Designing an antibody against an Rrf2 family regulator

The target is an Rrf2 family transcriptional regulator from unclassified Candidatus Omnitrophota: MRISAKIDYACRALLELSLHWPNHAPLQINTIAQNRQIPHKFLTQILIHLKQLGYVRSMRGKSGGYLLVRAPRNINLREVVQSFSDTGNDYDTKQKNKTDTFTSIWQEIEEETFKAMQSMTFEEIIKRESALHNVAMFAI

The starting antibody Fv, numbered sequentially along each chain, is: VH: DVQLQESGPSLVKPSQTLSLTCSVTGDSITSSVLSWIRKFPGNRLEYMGFVRWNGKIYYNPSLKSRISITRDTSKNQYYLDLNSVTTEDTATYYCANDGDEYWGQGTLVTVSA VL: DIVLTQSPATLSVTPGNSVSLSCRASQSIDFVLHWYQQKSHESPRLLIKYADILLSGIPSRFSGSGSGTDFTLSINSVETEDFGMYFCQQSLISHPTFGGGTKLEIK

Predicted starting complex, target first:
């Protein structure tokens, strides 16, 4: 399976929002972009899309920004990847119209990958982010 | 599945410290958010404070001189200490997890002489 | 401090009728308002978050609306299991506050 830059940036944006959970104050786009190294022009489009999908809501004004409206434990990689895959052309749709042995094999591998993604919640990703930070601190 | 259970004394004398424990099963607290909320006689709810996954704590300003929220990640437990209690601290005390979607069953604490 | 005023304090209704419960904030909280139900001898149950997002497993007869300072919880065709206390809560700042509650009771 291929992870597009759009999906990768969406996951990075969701991670930053999840690290600020519970979001009692909105998180500004500049903060998300800087902390996760996401180009502003892509982040704007990604946040609009995340808002349309119901992951975030925006608040206006000088103190405005974005709030995560779903708990990190209730967001998993499978749903995020699938949600962003539905916004583009799916070249694999043309391949699924063929019946051969490898179509079945690739479907089985794809399903195992989706099962793994479904178990990877943003709560679990926070745990991994925290562990990586602690290891990096002591590795110098 | 996550389960939350409050425990502690049901009776505390005025001027003493109220100490409660929230035990969590079915998940690790190193990635969880936990809130302490109390319900007074007369059905008034008060948010006391919460602790984020990274250990940072937010207290209700009206309580901040008297309240302490701590945790022990090895025991998977959260703790509430409320100092210098009065009869007005009589309430049912709850812990709640995950943006207040999962609540313990609550424990009634009575403060009386 | 953000004060939430719920009205009415008590609402008597015959099962099958529809009701609306009001929550008014002392200042704008945008959409950051949540609704809880608490039945006798039970813990509070979150019904609606962020004004209008219905939690999974909550019956579709419940809905929320509003933004800014005025919010409404609506119950279409009240059922006998719906009687109890309803609380609103704001969480815009790290100091969340609750409304005083509305008791929904059988007429």
């Amino acid at each position: 399976m291929r992870i597009s830059a759009k999906i990768d940036y969406a996951c990075r944006a969701l991670l930053e929002l999840s690290l600020h959970w519970p979001n009692h104050a909105p998180l500004q786009i500049n903060t998300i972009a800087q902390n996760r190294q996401i180009p502003h022009k892509f982040l704007t489009q990604i946040l609009i899309h995340l808002k349309q999908l119901g992951y975030v809501r925006s608040m206006r004004g000088k103190s405005g920004g974005y709030l995560l409206v779903r708990a990190p434990r209730n967001i998993n990689l499978r749903e995020v990847v699938q949600s962003f895959s539905d916004t583009g052309n799916d070249y694999d749709t043309k391949q699924k119209n063929k019946t051969d042995t490898f179509t079945s094999i690739w479907q089985e591998i794809e399903e195992e990958t989706f099962k793994a993604m479904q178990s990877m919640t943003f709560e679990e990703i926070i745990k991994r982010e925290s562990a990586l930070h602690n290891v990096a601190m002591f590795a110098i | 599945d996550v389960q939350l259970q409050e425990s502690g004394p049901s009776l505390v004398k005025p001027s003493q410290t109220l100490s409660l424990t929230c035990s969590v099963t079915g998940d690790s607290i190193t990635s969880s958010v936990l809130s302490w909320i109390r319900k007074f006689p007369g059905n008034r709810l008060e948010y006391m404070g919460f602790v984020r996954w990274n250990g940072k704590i937010y207290y209700n300003p009206s309580l901040k001189s008297r309240i302490s929220i701590t945790r022990d990640t090895s025991k998977n437990q959260y703790y509430l200490d409320l100092n210098s209690v009065t009869t007005e601290d009589t309430a049912t005390y709850y812990c709640a997890n995950d943006g207040d979607e999962y609540w313990g069953q609550g424990t009634l604490v009575t403060v009386s002489a | 401090d953000i004060v939430l005023t719920q009205s009415p304090a008590t609402l008597s209704v015959t099962p099958g009728n529809s009701v609306s419960l009001s929550c008014r904030a002392s200042q704008s909280i945008d959409f950051v308002l949540h609704w809880y139900q608490q039945k006798s001898h039970e813990s509070p149950r979150l019904l609606i978050k962020y004004a209008d997002i219905l939690l999974s497993g909550i019956p579709s007869r419940f809905s929320g609306s509003g933004s800014g300072t005025d919010f409404t919880l609506s119950i279409n065709s009240v059922e006998t299991e719906d009687f109890g206390m309803y609380f609103c809560q704001q969480s815009l700042i790290s100091h969340p506050t609750f409304g005083g509650g509305t008791k929904l009771e059988i007429k």

All structures and binding outcomes here come from computation, not measurement.

Problem: Light-chain S91 hydrogen-bonds through its backbone to target H24, and light-chain L92 rests against target M59. What do S91Y and L92V do?

Solution: Predicted affinity is lower, so the starting design remains the baseline. Y91 meets target P22 and H24, but the hydrogen bond disappears, and the shorter V92 misses M59. Those losses may outweigh the added packing.

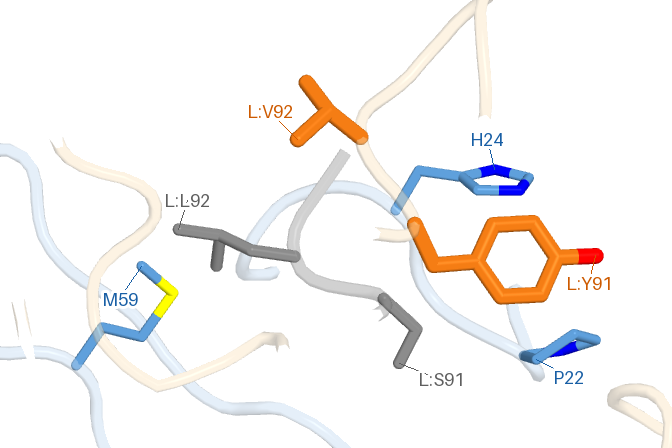
Light-chain S91Y and L92V near target P22, H24 and M59, with old side chains gray, new ones orange and target residues blue. In every panel, a dashed line is a polar contact in that particular model; some don't hold up in repeat predictions, and the text doesn't count them.

Problem: Heavy-chain N97 has no steady contact, while light-chain D30 and L92 touch target M59. How does heavy-chain N97R fare with light-chain D30Q and L92F?

Solution: The trio lowers predicted affinity and is dropped. Both light-chain positions keep M59, and Q30 adds a hydrogen bond to the backbone of target R60. R97 forms a salt bridge with target E123 but sits near target R73, where repulsion may cancel the benefit.

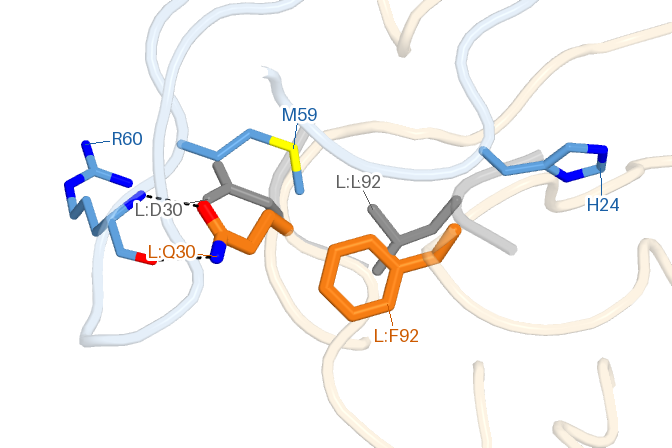
Light-chain L92F and D30Q beside target H24, M59 and R60.

Problem: In the light chain, S91 bonds to target H24, L92 touches target M59 and S94 grazes H24. What follows from S91H, L92Y and S94L?

Solution: Predicted affinity is far lower, and the baseline stands. No reliable binding arrangement emerges, though three larger side chains could plausibly crowd this loop.

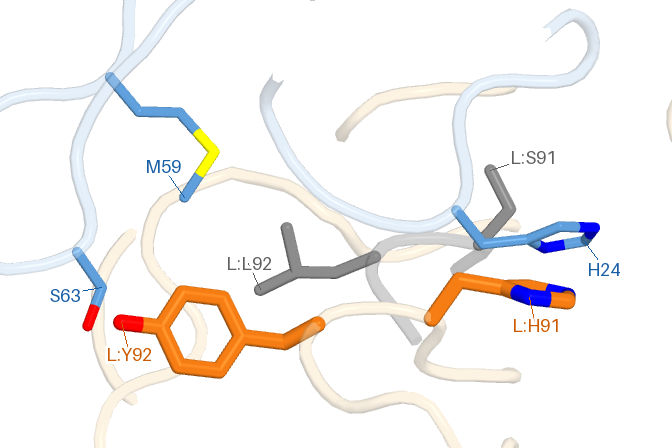
Light-chain L92Y and S91H with target H24, M59 and S63.

Problem: Heavy-chain T30 brushes target K127, heavy-chain R52 lies against target H20, and light-chain L92 meets target M59. What if they become T30L, R52S and L92I?

Solution: The set is discarded, with much lower predicted affinity. The complex is too uncertain to read. Serine may be too short to reach H20, but its effect cannot be separated from the others.

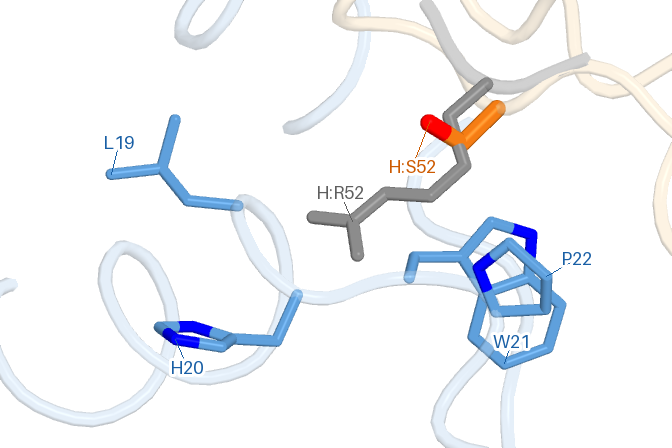
Heavy-chain R52S, overlaid on the earlier design's pose, near target L19, H20, W21 and P22.

Problem: Heavy-chain W53 contacts target L19, I126 and S130 and hydrogen-bonds to the L19 backbone. Light-chain F31 covers target R57, M59 and L67, and light-chain S94 skims target H24. What comes of W53F, F31N and S94H?

Solution: Predicted affinity is sharply lower, leaving the baseline in place. The antibody has no dependable placement. Phenylalanine lacks tryptophan's hydrogen-bond donor and asparagine offers little nonpolar surface, so two anchors may weaken at once.

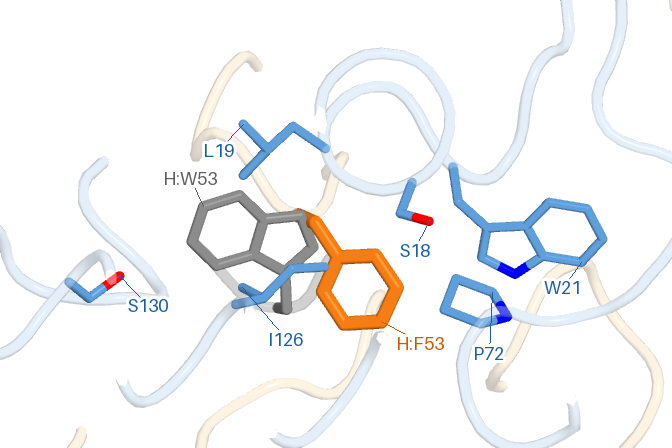
Heavy-chain W53F among target L19, W21, I126 and S130.

Problem: Heavy-chain S28 and G99 lightly touch target K127 and W21, respectively, and light-chain D52 forms a salt bridge with target R57. How do S28D, G99L and D52Y perform?

Solution: This round also gives far lower predicted affinity and is set aside. Without a trustworthy structure the cause is unclear, although tyrosine cannot supply the charge that pairs with R57.

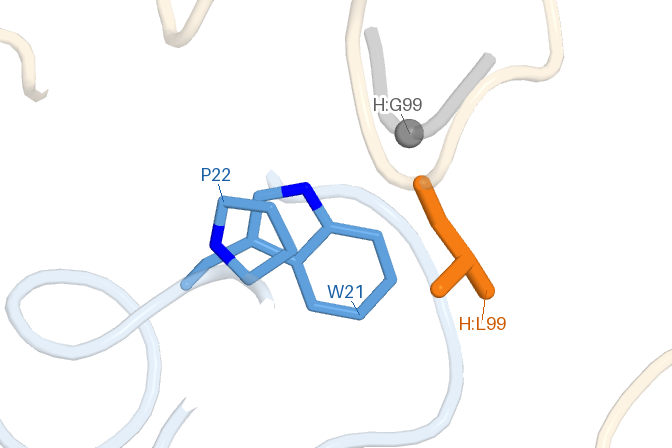
Heavy-chain G99L beside target W21 and P22.

Problem: Heavy-chain S31 sits against target E123 and K127, and heavy-chain R52 against target H20. What is the effect of S31G and R52K?

Solution: Predicted affinity is higher, and both mutations enter the baseline. K52 keeps H20, while G31 only grazes its neighbors. New hydrogen bonds join heavy-chain E101 to target N74 and light-chain K49 to the backbone of target V69. Less bulk may let the antibody settle more favorably.

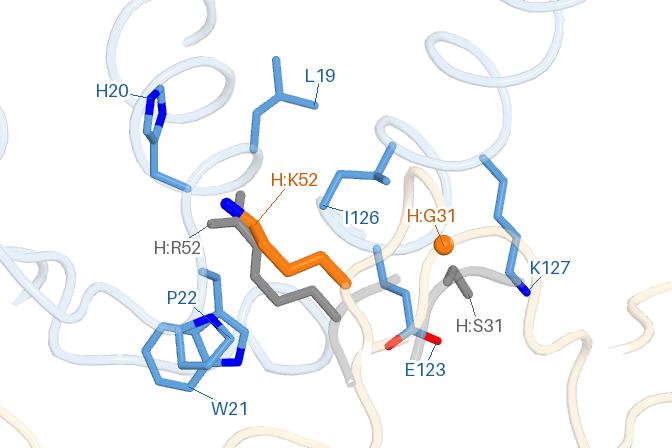
Heavy-chain R52K and S31G near target H20, E123, I126 and K127.

Problem: Heavy-chain K56 makes no lasting contact, and light-chain S94 hardly reaches target H24. What happens with K56E and S94P?

Solution: Predicted affinity is essentially unchanged, so neither is kept. Neither new residue holds a target contact, which probably explains why even a charge reversal matters little.

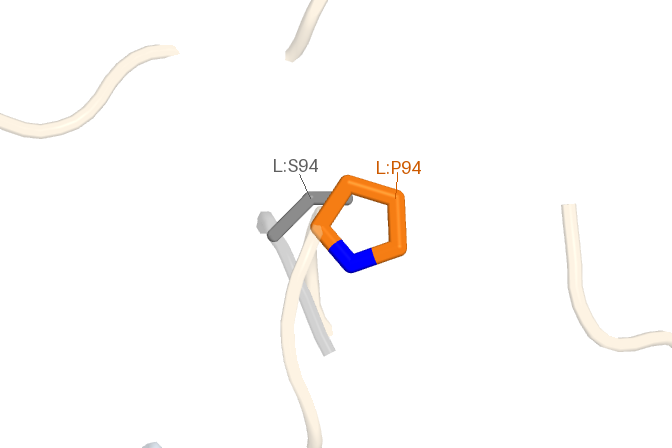
Light-chain S94P, with no target residue close enough to draw.

Problem: Heavy-chain V33 nestles against target W21 and P22, and light-chain D30 against target M59. Where do V33P and D30F lead?

Solution: They lead to much lower predicted affinity and are rejected. F30 retains M59, but P33 loses W21. Heavy-chain W53 loses its bond to target L19, and heavy-chain D27 its salt bridge with target K127. Proline's rigid backbone may shift the surrounding loops.

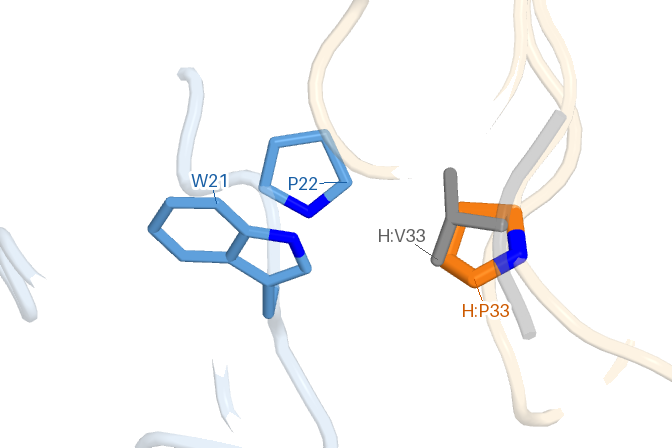
Heavy-chain V33P next to target W21 and P22.

Problem: Heavy-chain S32 brushes target R73 and E123, while light-chain F31 spans target R57, M59 and L67. How do S32Y and F31T compare with the baseline?

Solution: The pair is far lower in predicted affinity and goes no further. No convincing complex forms. Tyrosine may crowd position 32, and threonine, like asparagine earlier, may be too small and polar to replace F31.

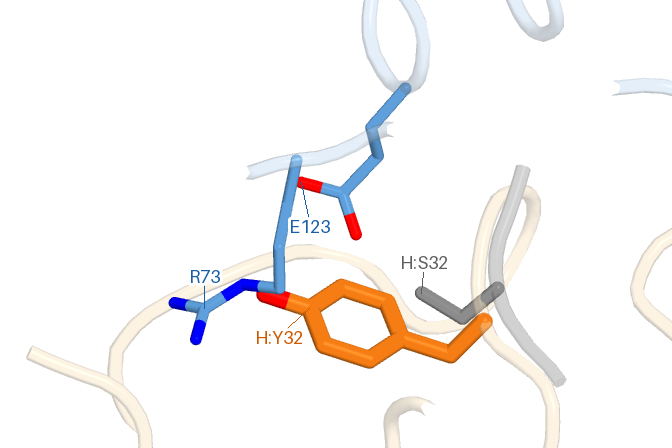
Heavy-chain S32Y near target R73 and E123.

Problem: Heavy-chain V33 touches target W21 and P22, heavy-chain K56 has no steady partner, and light-chain I93 skims target H24. What do V33Y, K56E and I93T bring?

Solution: Higher predicted affinity makes this the new baseline. Y33 offers W21 and P22 a broad aromatic face, and T93 forms a backbone-to-backbone hydrogen bond with H24. Either may help, whereas E56 still contacts nothing steadily. Target R73 loses heavy-chain D98 but gains heavy-chain S32 and D100.

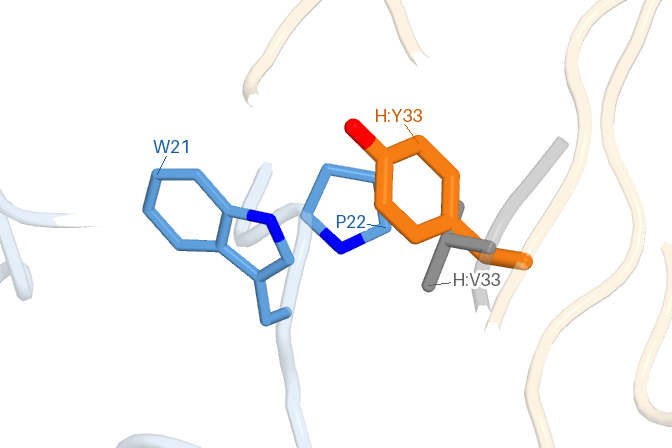
Heavy-chain V33Y with target W21 and P22.

Problem: Heavy-chain G99 only grazes target W21 and A71, and light-chain P96 leans on target H24. What changes with G99V and P96T?

Solution: Predicted affinity is higher, and both are carried forward. T96 loosens its contact with H24, but V99 packs against target W21 and P22, and heavy-chain K52 gains a hydrogen bond to the target H20 backbone. Compact valine may fill a gap that suits leucine less well, though neither is tested alone.

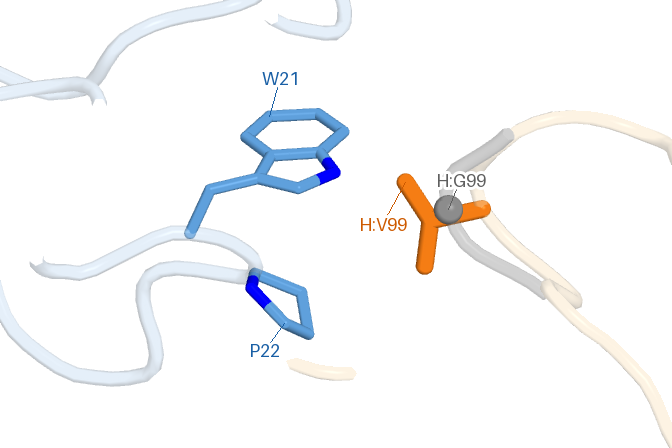
Heavy-chain G99V alongside target W21 and P22.

Problem: Heavy-chain F50 contacts target H24, and heavy-chain K52 hydrogen-bonds to the backbone of target H20 and P22. What results from F50L and K52L?

Solution: With predicted affinity lower, the baseline holds. L50 touches P22 instead of H24, and L52 merely brushes target W21 and P22. Leucine's side chain cannot donate lysine's hydrogen bonds, a likely cost.

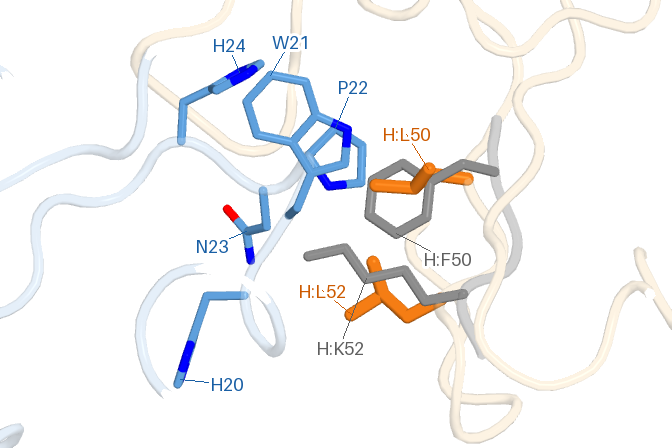
Heavy-chain K52L and F50L along target H20 through H24.

Problem: Heavy-chain Y33 lies against target W21 and P22, and light-chain T93 now only skims target H24. What about Y33D and T93I?

Solution: Predicted affinity is far lower, and both are left out. No credible binding geometry emerges. Since earlier baselines tolerate I93, the likelier cause is a charged aspartate facing two largely nonpolar rings.

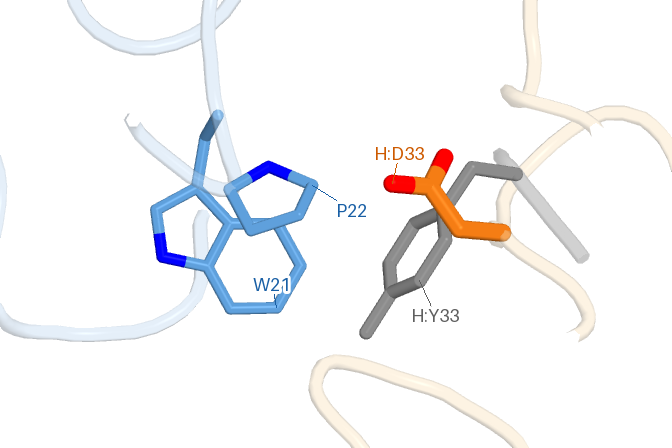
Heavy-chain Y33D near target W21 and P22.

The best design, far higher in predicted affinity than the start, carries heavy-chain S31G, V33Y, R52K, K56E and G99V with light-chain I93T and P96T: VH: DVQLQESGPSLVKPSQTLSLTCSVTGDSITGSYLSWIRKFPGNRLEYMGFVKWNGEIYYNPSLKSRISITRDTSKNQYYLDLNSVTTEDTATYYCANDVDEYWGQGTLVTVSA VL: DIVLTQSPATLSVTPGNSVSLSCRASQSIDFVLHWYQQKSHESPRLLIKYADILLSGIPSRFSGSGSGTDFTLSINSVETEDFGMYFCQQSLTSHTTFGGGTKLEIK

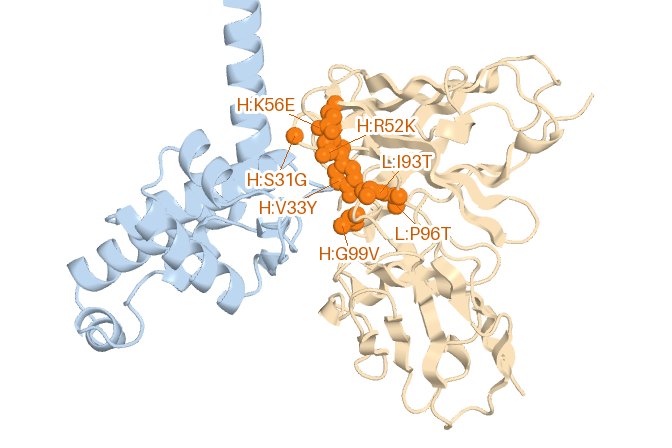
The final complex, target pale blue and antibody pale orange, with side chains that differ from the start as orange spheres.

The predictions favor covering target W21 and P22 with aromatic heavy-chain Y33 and compact V99, while heavy-chain K52 donates hydrogen bonds to the nearby backbone and F50 meets target H24. They also favor keeping two aromatic anchors: heavy-chain W53 at target L19, I126 and S130, and light-chain F31 at target R57, M59 and L67, with light-chain L92 beside M59. Acidic partners suit the target's positive charges: heavy-chain D100 for R73, heavy-chain D27 for K127 and light-chain D52 for R57.

Because mutations come in groups, individual lessons remain inferences. The predictions argue against proline or aspartate at heavy-chain 33, smaller anchors, added positive charge near target R73, and bulky residues at heavy-chain 32 or light-chain 91.